The target is an HTH dtxR-type domain-containing protein from Coprobacillaceae.

Target sequence: MNHEPIKMHQSSEDYLEAILMITKEKGTCRSVDVANKLGFRKSSVSVAMAKLAAEGFIEKKDSGELFLTEKGLAISTDILERHEFFMNWLMDMGVEESVAYEDACCMEHAMSADSFRKIKEFVKGK

Starting nanobody, numbered sequentially along the chain: QVQLQESGGGLVQPGGSLRLSCAASGTGFLSDVMGWYRQAPGKERELVASIIFGRNIYYAESVEGRFTISRDNVKNTLYLQMNSLKPEDTAMYYCRDFLTKSWGQGTQVTVSS

Structure prediction before any mutation:
Amino acid sequence: MNHEPIKMHQSSEDYLEAILMITKEKGTCRSVDVANKLGFRKSSVSVAMAKLAAEGFIEKKDSGELFLTEKGLAISTDILERHEFFMNWLMDMGVEESVAYEDACCMEHAMSADSFRKIKEFVKGK
Amino acid sequence: QVQLQESGGGLVQPGGSLRLSCAASGTGFLSDVMGWYRQAPGKERELVASIIFGRNIYYAESVEGRFTISRDNVKNTLYLQMNSLKPEDTAMYYCRDFLTKSWGQGTQVTVSS
């Protein structure tokens, strides 16, 4: 474990990515959906959502629905791009879809933006 | 890379309506994560509305109830219907594709009597 501050950023990225993916799958997203997807207790997720809202990454409407702000969208869409890239790359190399999915989930948080950009350029022949 | 082109701006009186359009040009398509921004003179660019996967729709508090974002995937076009326009809605409006990170050139909306 070489970067403790990265784990805090990764946790925020996990929540924001989950909100985006749940929205894709179900059309709406509530805190209970996030808890179910990530396997966390509802109380822990509630605290995390309050922090993300206070930091300007999400809004929680009176209905209980979660929405990504501009800041939240920037981060979650960056992570989605990484997930799709690694997923496709692994599958192109012959990795089974379920394994590629799990590995892509781990890889998408593992590197700086500069490293990801360079990996993407190298793989695409740039 | 998607190139985005906005249209539909113009001069309108308070209380009026406009519909903005954003289309992809060339061979590109709008992604599933789109939004509208605006920038008034001397102010920072702000997110006005977003639509994610055609379903999850966000509006800034200042425009909620007056503006409606939508998209037509057949026409490959994003819309912003703006009703009950106010002078404070005066701004350059930009289309944003969050997945390709593309911006349009902008279309001016001016609300004045």

Every structure and binding effect described here was computed, and none was measured.

The first step was K101N, in the binder's CDR3. The starting design could not be placed reliably on the target, so Lys101 had no known partners. The predicted effect was negative. The variant also lacked a dependable pose, leaving no contacts to explain the difference.

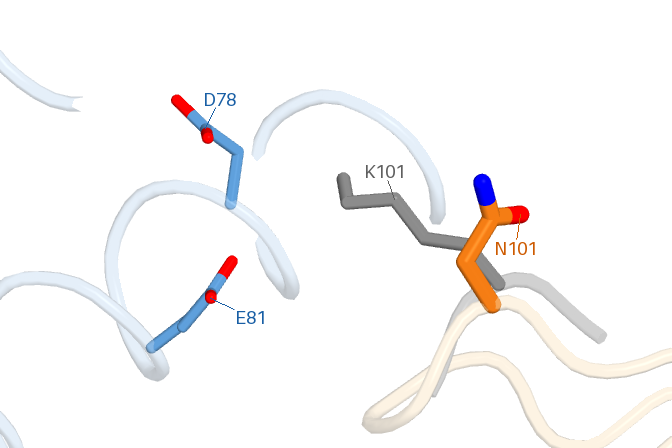
K101N near target Asp78 and Glu81, with the old side chain gray, the new one orange and target residues blue, as in all the close-ups. Only one of the repeated predictions is pictured each time, with dashes for its possible hydrogen bonds; the text counts only contacts that most of the models share.

Next came one mutation in each binder loop: V33F in CDR1, N56Q in CDR2 and F98L in CDR3. None of the old residues had established contacts. Computed binding went down. The binding mode was still uncertain, and the loss could not be assigned to any one mutation.

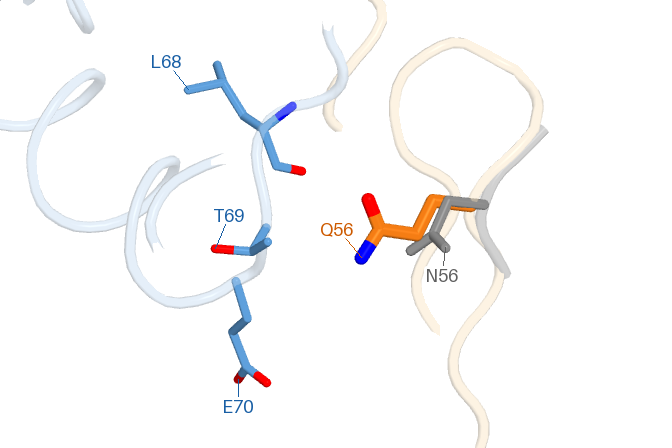
N56Q near target Leu68, Thr69 and Glu70, with the parent overlaid on the variant's pose.

Y58N replaced a CDR2 tyrosine, likewise without known partners, with a small amide. This variant was a better predicted binder and became the parent. It had a credible pose, in which Asn58 hydrogen-bonded to target Lys61 and rested against Phe67. A compact polar side chain probably suited this partly charged strand surface better than a bulky ring.

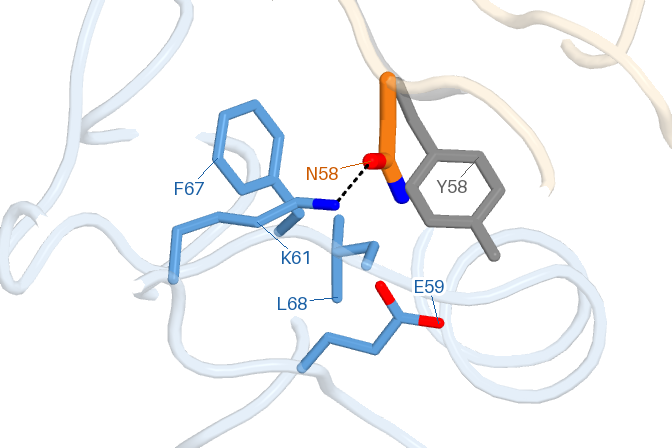
Y58N with target Glu59, Lys61, Phe67 and Leu68.

The fourth step combined N56Y and F98W. Binder Asn56 had touched target Thr23 and Phe67 and hydrogen-bonded to Glu65, while binder Phe98 in CDR3 lay against target Leu73 and Thr77. The pair was predicted to weaken binding greatly. The pose was no longer trustworthy, perhaps because one or both larger side chains crowded an already occupied site.

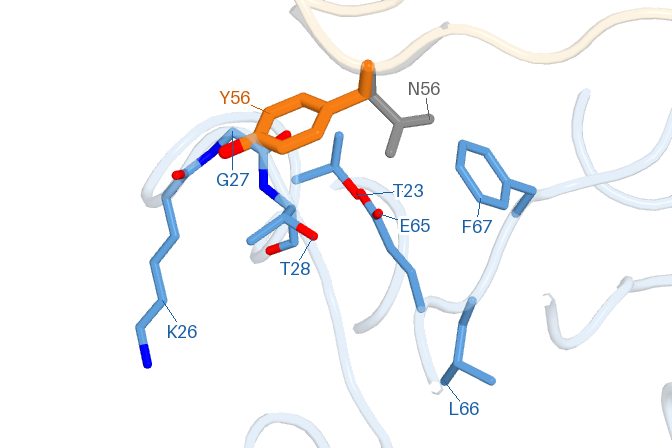
N56Y overlaid on the parent's pose, near target Thr23, Glu65, Leu66 and Phe67.

L99M changed a CDR3 leucine that touched target Thr77. Computed binding went up, and the mutation was kept. Met99 held that contact and also reached target Leu80, suggesting that a longer, flexible side chain could cover more of the helix's nonpolar surface.

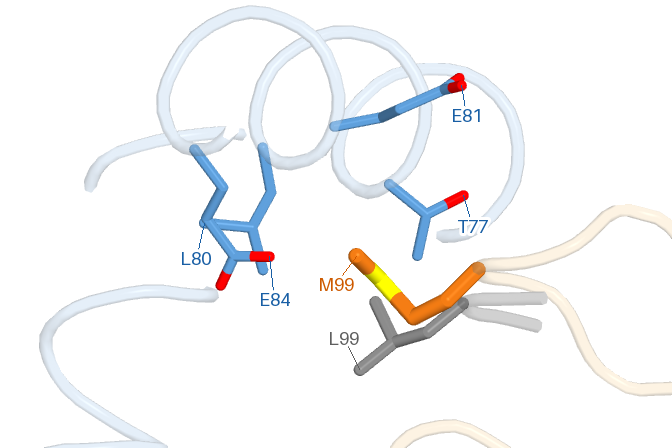
L99M with target Thr77, Leu80, Glu81 and Glu84.

R55L and K101H then changed two basic residues of the binder. Arg55 in CDR2 had hydrogen-bonded to the backbone of target Lys26, and Lys101 had formed salt bridges with target Asp78 and Glu81. The result was a far poorer predicted binder, with no reliable placement. Leucine's side chain cannot donate a hydrogen bond and histidine is mostly neutral, so two polar anchors may have been weakened at once.

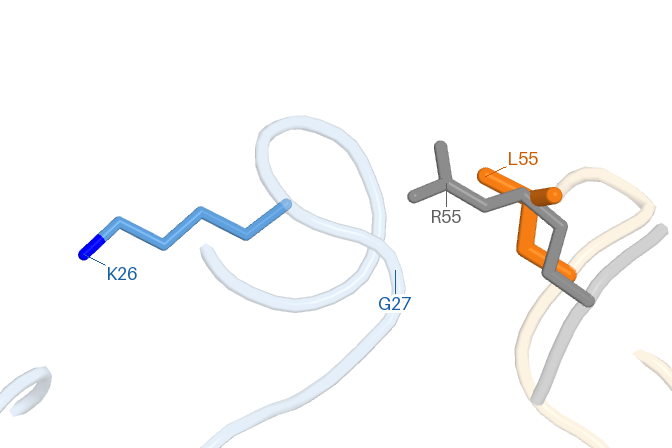
R55L beside target Lys26 and Gly27.

I52T altered a CDR2 isoleucine that sat against target Leu73. The predicted effect was strongly negative. This single mutation was enough to leave the pose uncertain. Threonine is smaller and carries a hydroxyl, which was probably a poor match for a hydrophobic patch.

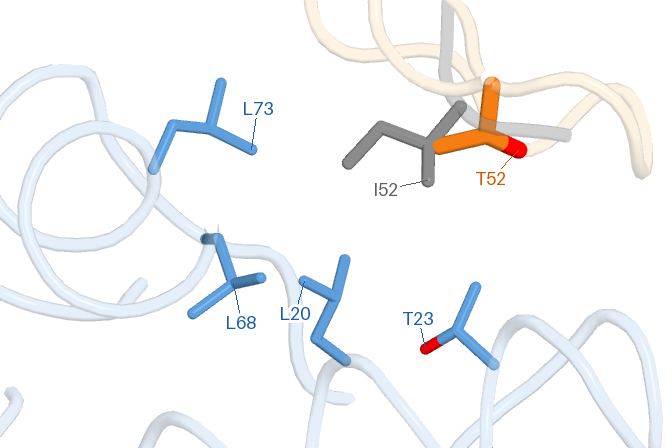
I52T overlaid on the parent's pose, among target Leu20, Thr23, Leu68 and Leu73.

The eighth step made I52S, F98W and K101R together. In the parent, Ile52 touched target Leu73, Phe98 touched Leu73 and Thr77 with a backbone hydrogen bond to the latter, and Lys101 paired with Asp78 and Glu81. Computed binding fell sharply, and no convincing pose remained. Serine may have repeated threonine's mismatch, but the three effects could not be separated.

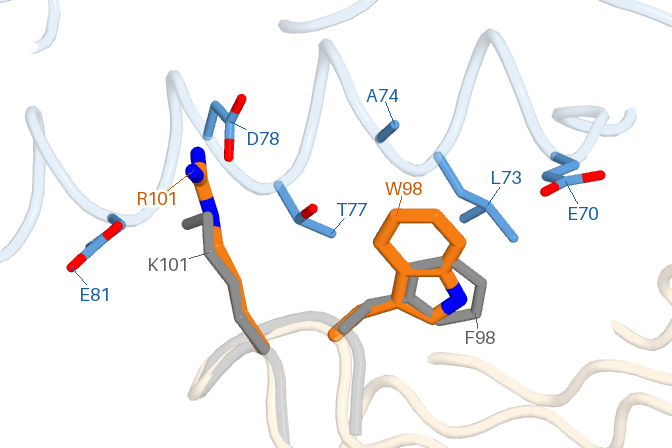
F98W and K101R overlaid on the parent's pose, near target Leu73, Thr77, Asp78 and Glu81.

F53W, I57W and N58Y all fell in CDR2. Phe53 had leaned on target Leu20, Thr23 and Lys24, Ile57 had only grazed Phe67, and Asn58 had contacted Lys61 and Phe67. Together they were predicted to weaken binding. Trp53 touched target Lys24 and Leu80, and Trp57 lay against Thr23, Leu66 and Phe67, but Tyr58 found no lasting partner. Binder Asn56 also lost its hold on target Thr23, Glu65 and Phe67, so Trp57 may have displaced a useful neighbor.

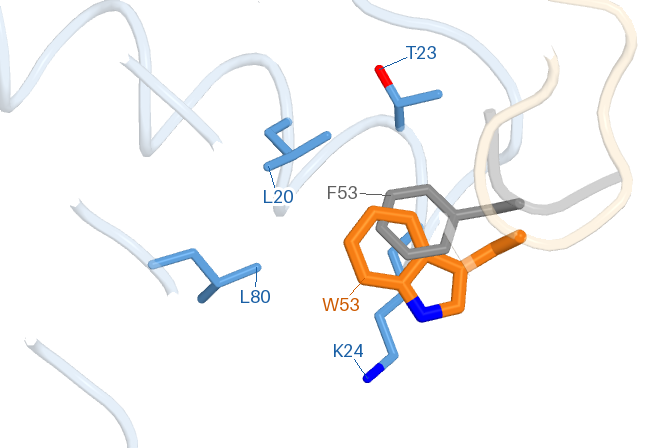
F53W with target Leu20, Thr23, Lys24 and Leu80.

I52A, I57V and N58F followed in the same loop, where the old residues respectively touched target Leu73, brushed Phe67, and contacted Lys61 and Phe67. This design was a poorer predicted binder. Ala52 only skimmed target Leu20 and Thr23, Val57 stayed marginal, and Phe58 met Glu59 and Thr69. Binder Glu64 gained a salt bridge to target Lys61, but the hydrogen bonds from binder residues 56, 58 and 98 disappeared. Those losses and the thinner packing at 52 plausibly outweighed the gain.

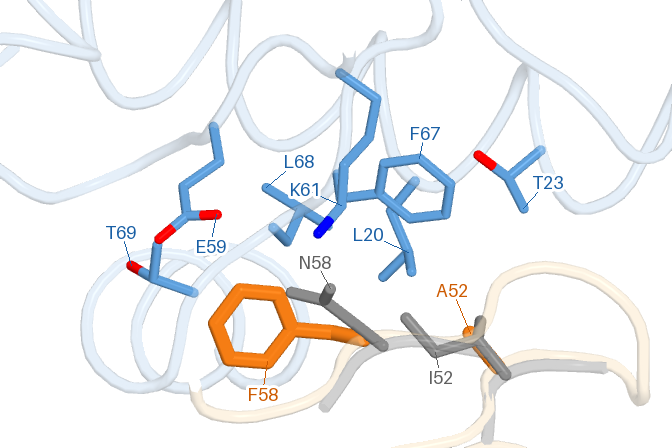
N58F and I52A, with target residues including Leu20, Thr23, Glu59, Lys61 and Thr69.

I57R put a charge in place of the isoleucine that grazed target Phe67. Computed binding was essentially unchanged, and the parent was retained. Arg57 hardly met Phe67 either, although binder Ile52 picked up target Thr23. Position 57 seemed to point mostly away from the interface.

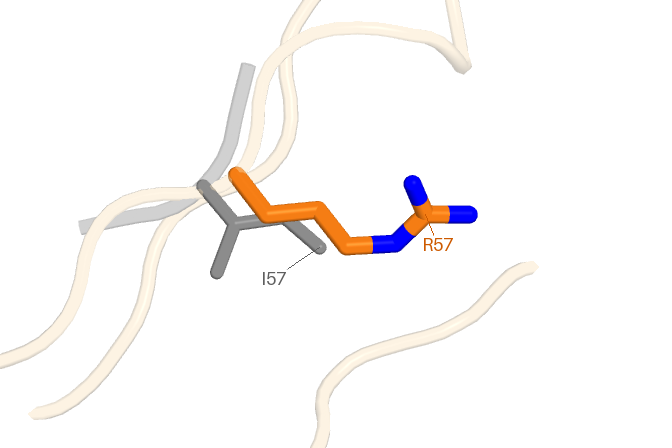
I57R, with no target residue close enough to be drawn.

K101H was then made alone, replacing the lysine paired with target Asp78 and Glu81. The predicted effect was negative. His101 still reached both acids, but through hydrogen bonds instead of salt bridges, which suggested that a full positive charge mattered. The drop was smaller than in the sixth step, implying that R55L had added a cost there.

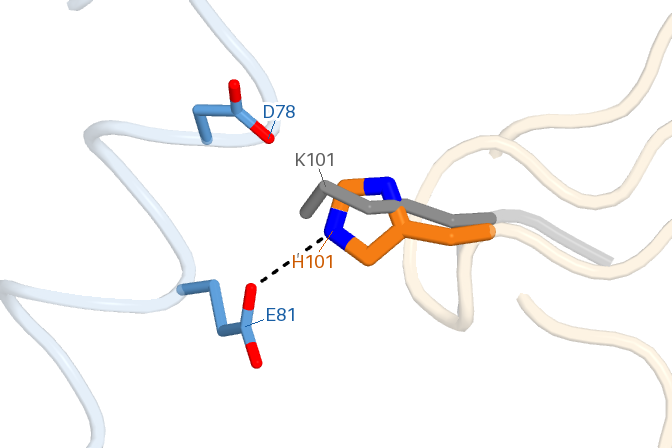
K101H with target Asp78 and Glu81.

Step thirteen paired I52L with N56Q. Ile52 had touched target Leu73, while Asn56 had touched Thr23 and Phe67 and hydrogen-bonded to Glu65. Computed binding rose sharply, making this the new parent. Leu52 contacted both target Thr23 and Leu73, and Gln56 kept the old contacts while adding a hydrogen bond to the Leu66 backbone. Binder Arg55 gained a bond to the target's Glu25 backbone and contact with Lys26, though binder Lys101 let go of Glu81. Leucine's different branching and glutamine's extra reach may both have helped seat CDR2, but neither was tried alone.

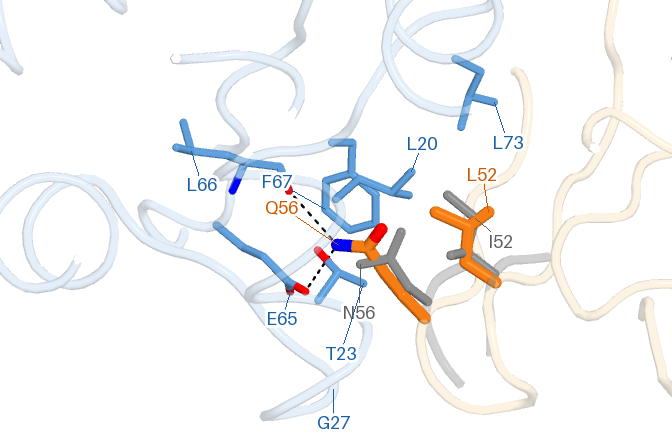
N56Q and I52L, with target residues including Thr23, Glu65, Leu66, Phe67 and Leu73.

L52F enlarged the binder leucine lodged against target Thr23 and Leu73. It was predicted to weaken binding severely. The variant could not be positioned with confidence. The site apparently had a size limit, with room for a branched aliphatic group but not a rigid ring.

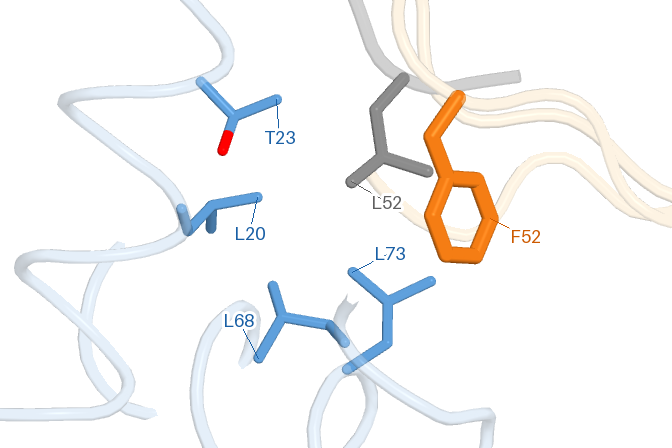
L52F among target Leu20, Thr23, Leu68 and Leu73.

F29S, F53W and I57T came next. Phe29 in CDR1 had no persistent target contact, Phe53 lay on target Leu20, Thr23 and Lys24, and Ile57 brushed Phe67. The predicted effect was positive, and all three were carried forward. Trp53 kept phenylalanine's partners, reached target Leu80 and hydrogen-bonded to the Leu20 backbone, something a phenyl ring cannot do. Ser29 stayed clear of the target and Thr57 remained peripheral. Binder Leu52 gained target Leu20 and Lys101 regained Glu81, which Met99 stopped touching. Tryptophan was the likeliest contributor, although it was not isolated and had also appeared in the ninth step's losing combination.

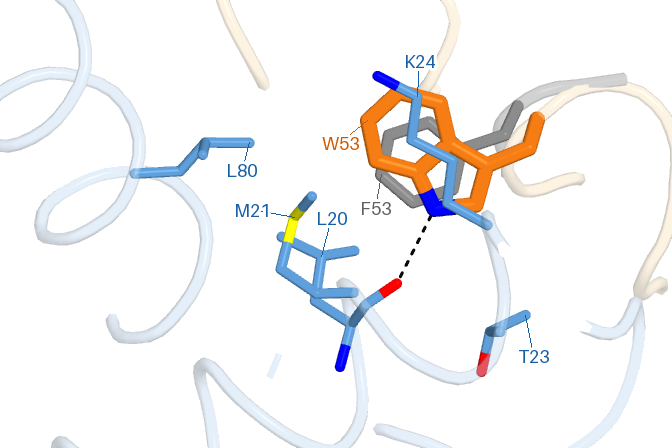
F53W with target Leu20, Met21, Thr23, Lys24 and Leu80.

R55Y, T57D and N58K changed CDR2 again. Arg55 had hydrogen-bonded to the backbone of target Lys24, Glu25 and Lys26 and touched Gly27. Thr57 had grazed Phe67, and Asn58 had rested on Phe67 while bonding to Glu59 and Lys61. The variant was a much poorer predicted binder. Tyr55 kept only Gly27, and Asp57 stayed at the edge. Lys58 still touched Phe67 and formed a salt bridge with Glu59, but lost Lys61, while binder Phe98 gained packing against target Thr77. Losing arginine's grip on the backbone at the end of a target helix was probably a major cost.

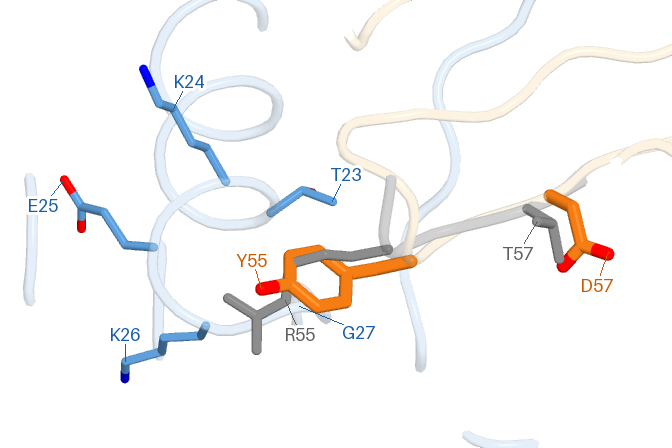
R55Y and T57D near target Thr23, Lys24, Glu25, Lys26 and Gly27.

The best design came from step fifteen and carried F29S, I52L, F53W, N56Q, I57T, Y58N and L99M. It was a far better predicted binder than the start, with a confidently modelled interface.

Final sequence: QVQLQESGGGLVQPGGSLRLSCAASGTGSLSDVMGWYRQAPGKERELVASILWGRQTNYAESVEGRFTISRDNVKNTLYLQMNSLKPEDTAMYYCRDFMTKSWGQGTQVTVSS

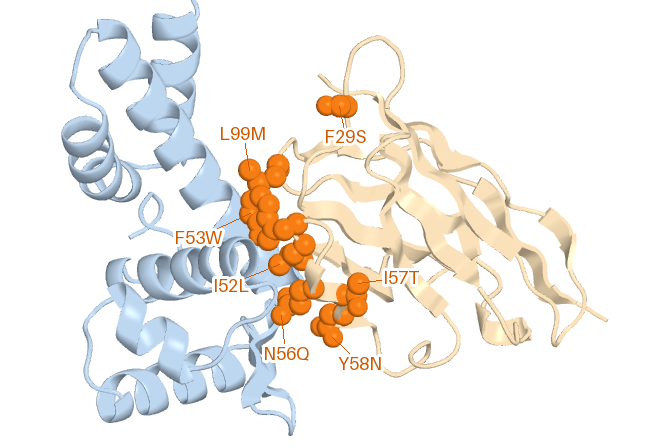
The final complex, with the target pale blue, the binder pale orange and side chains that differ from the start as orange spheres.

Against this target, the predictions favored a closely fitted hydrophobic center. That meant leucine at binder position 52 against target Leu20, Thr23 and Leu73, and tryptophan at 53 spanning Leu20, Lys24 and Leu80. Binder Phe98 and Met99 covered the target helix from Leu73 to Leu80. The unmutated binder Val33 touched target Thr77, and framework Tyr37 and Leu47 met target Glu70.

Around that center, the predictions favored specific polar partners: arginine at 55 for the target backbone from Lys24 to Lys26, glutamine at 56 for Glu65 and the Leu66 backbone, asparagine at 58 for Glu59 and Lys61, and lysine at 101 for Asp78 and Glu81. Position 57 tolerated a charged arginine. The clearest things to avoid were a polar or aromatic residue at 52 and loss of the charge at 101. Replacing Arg55, or putting aromatics at 56 or 58 or tryptophan at 57 or 98, also looked unfavorable, though that evidence came mostly from combined mutations.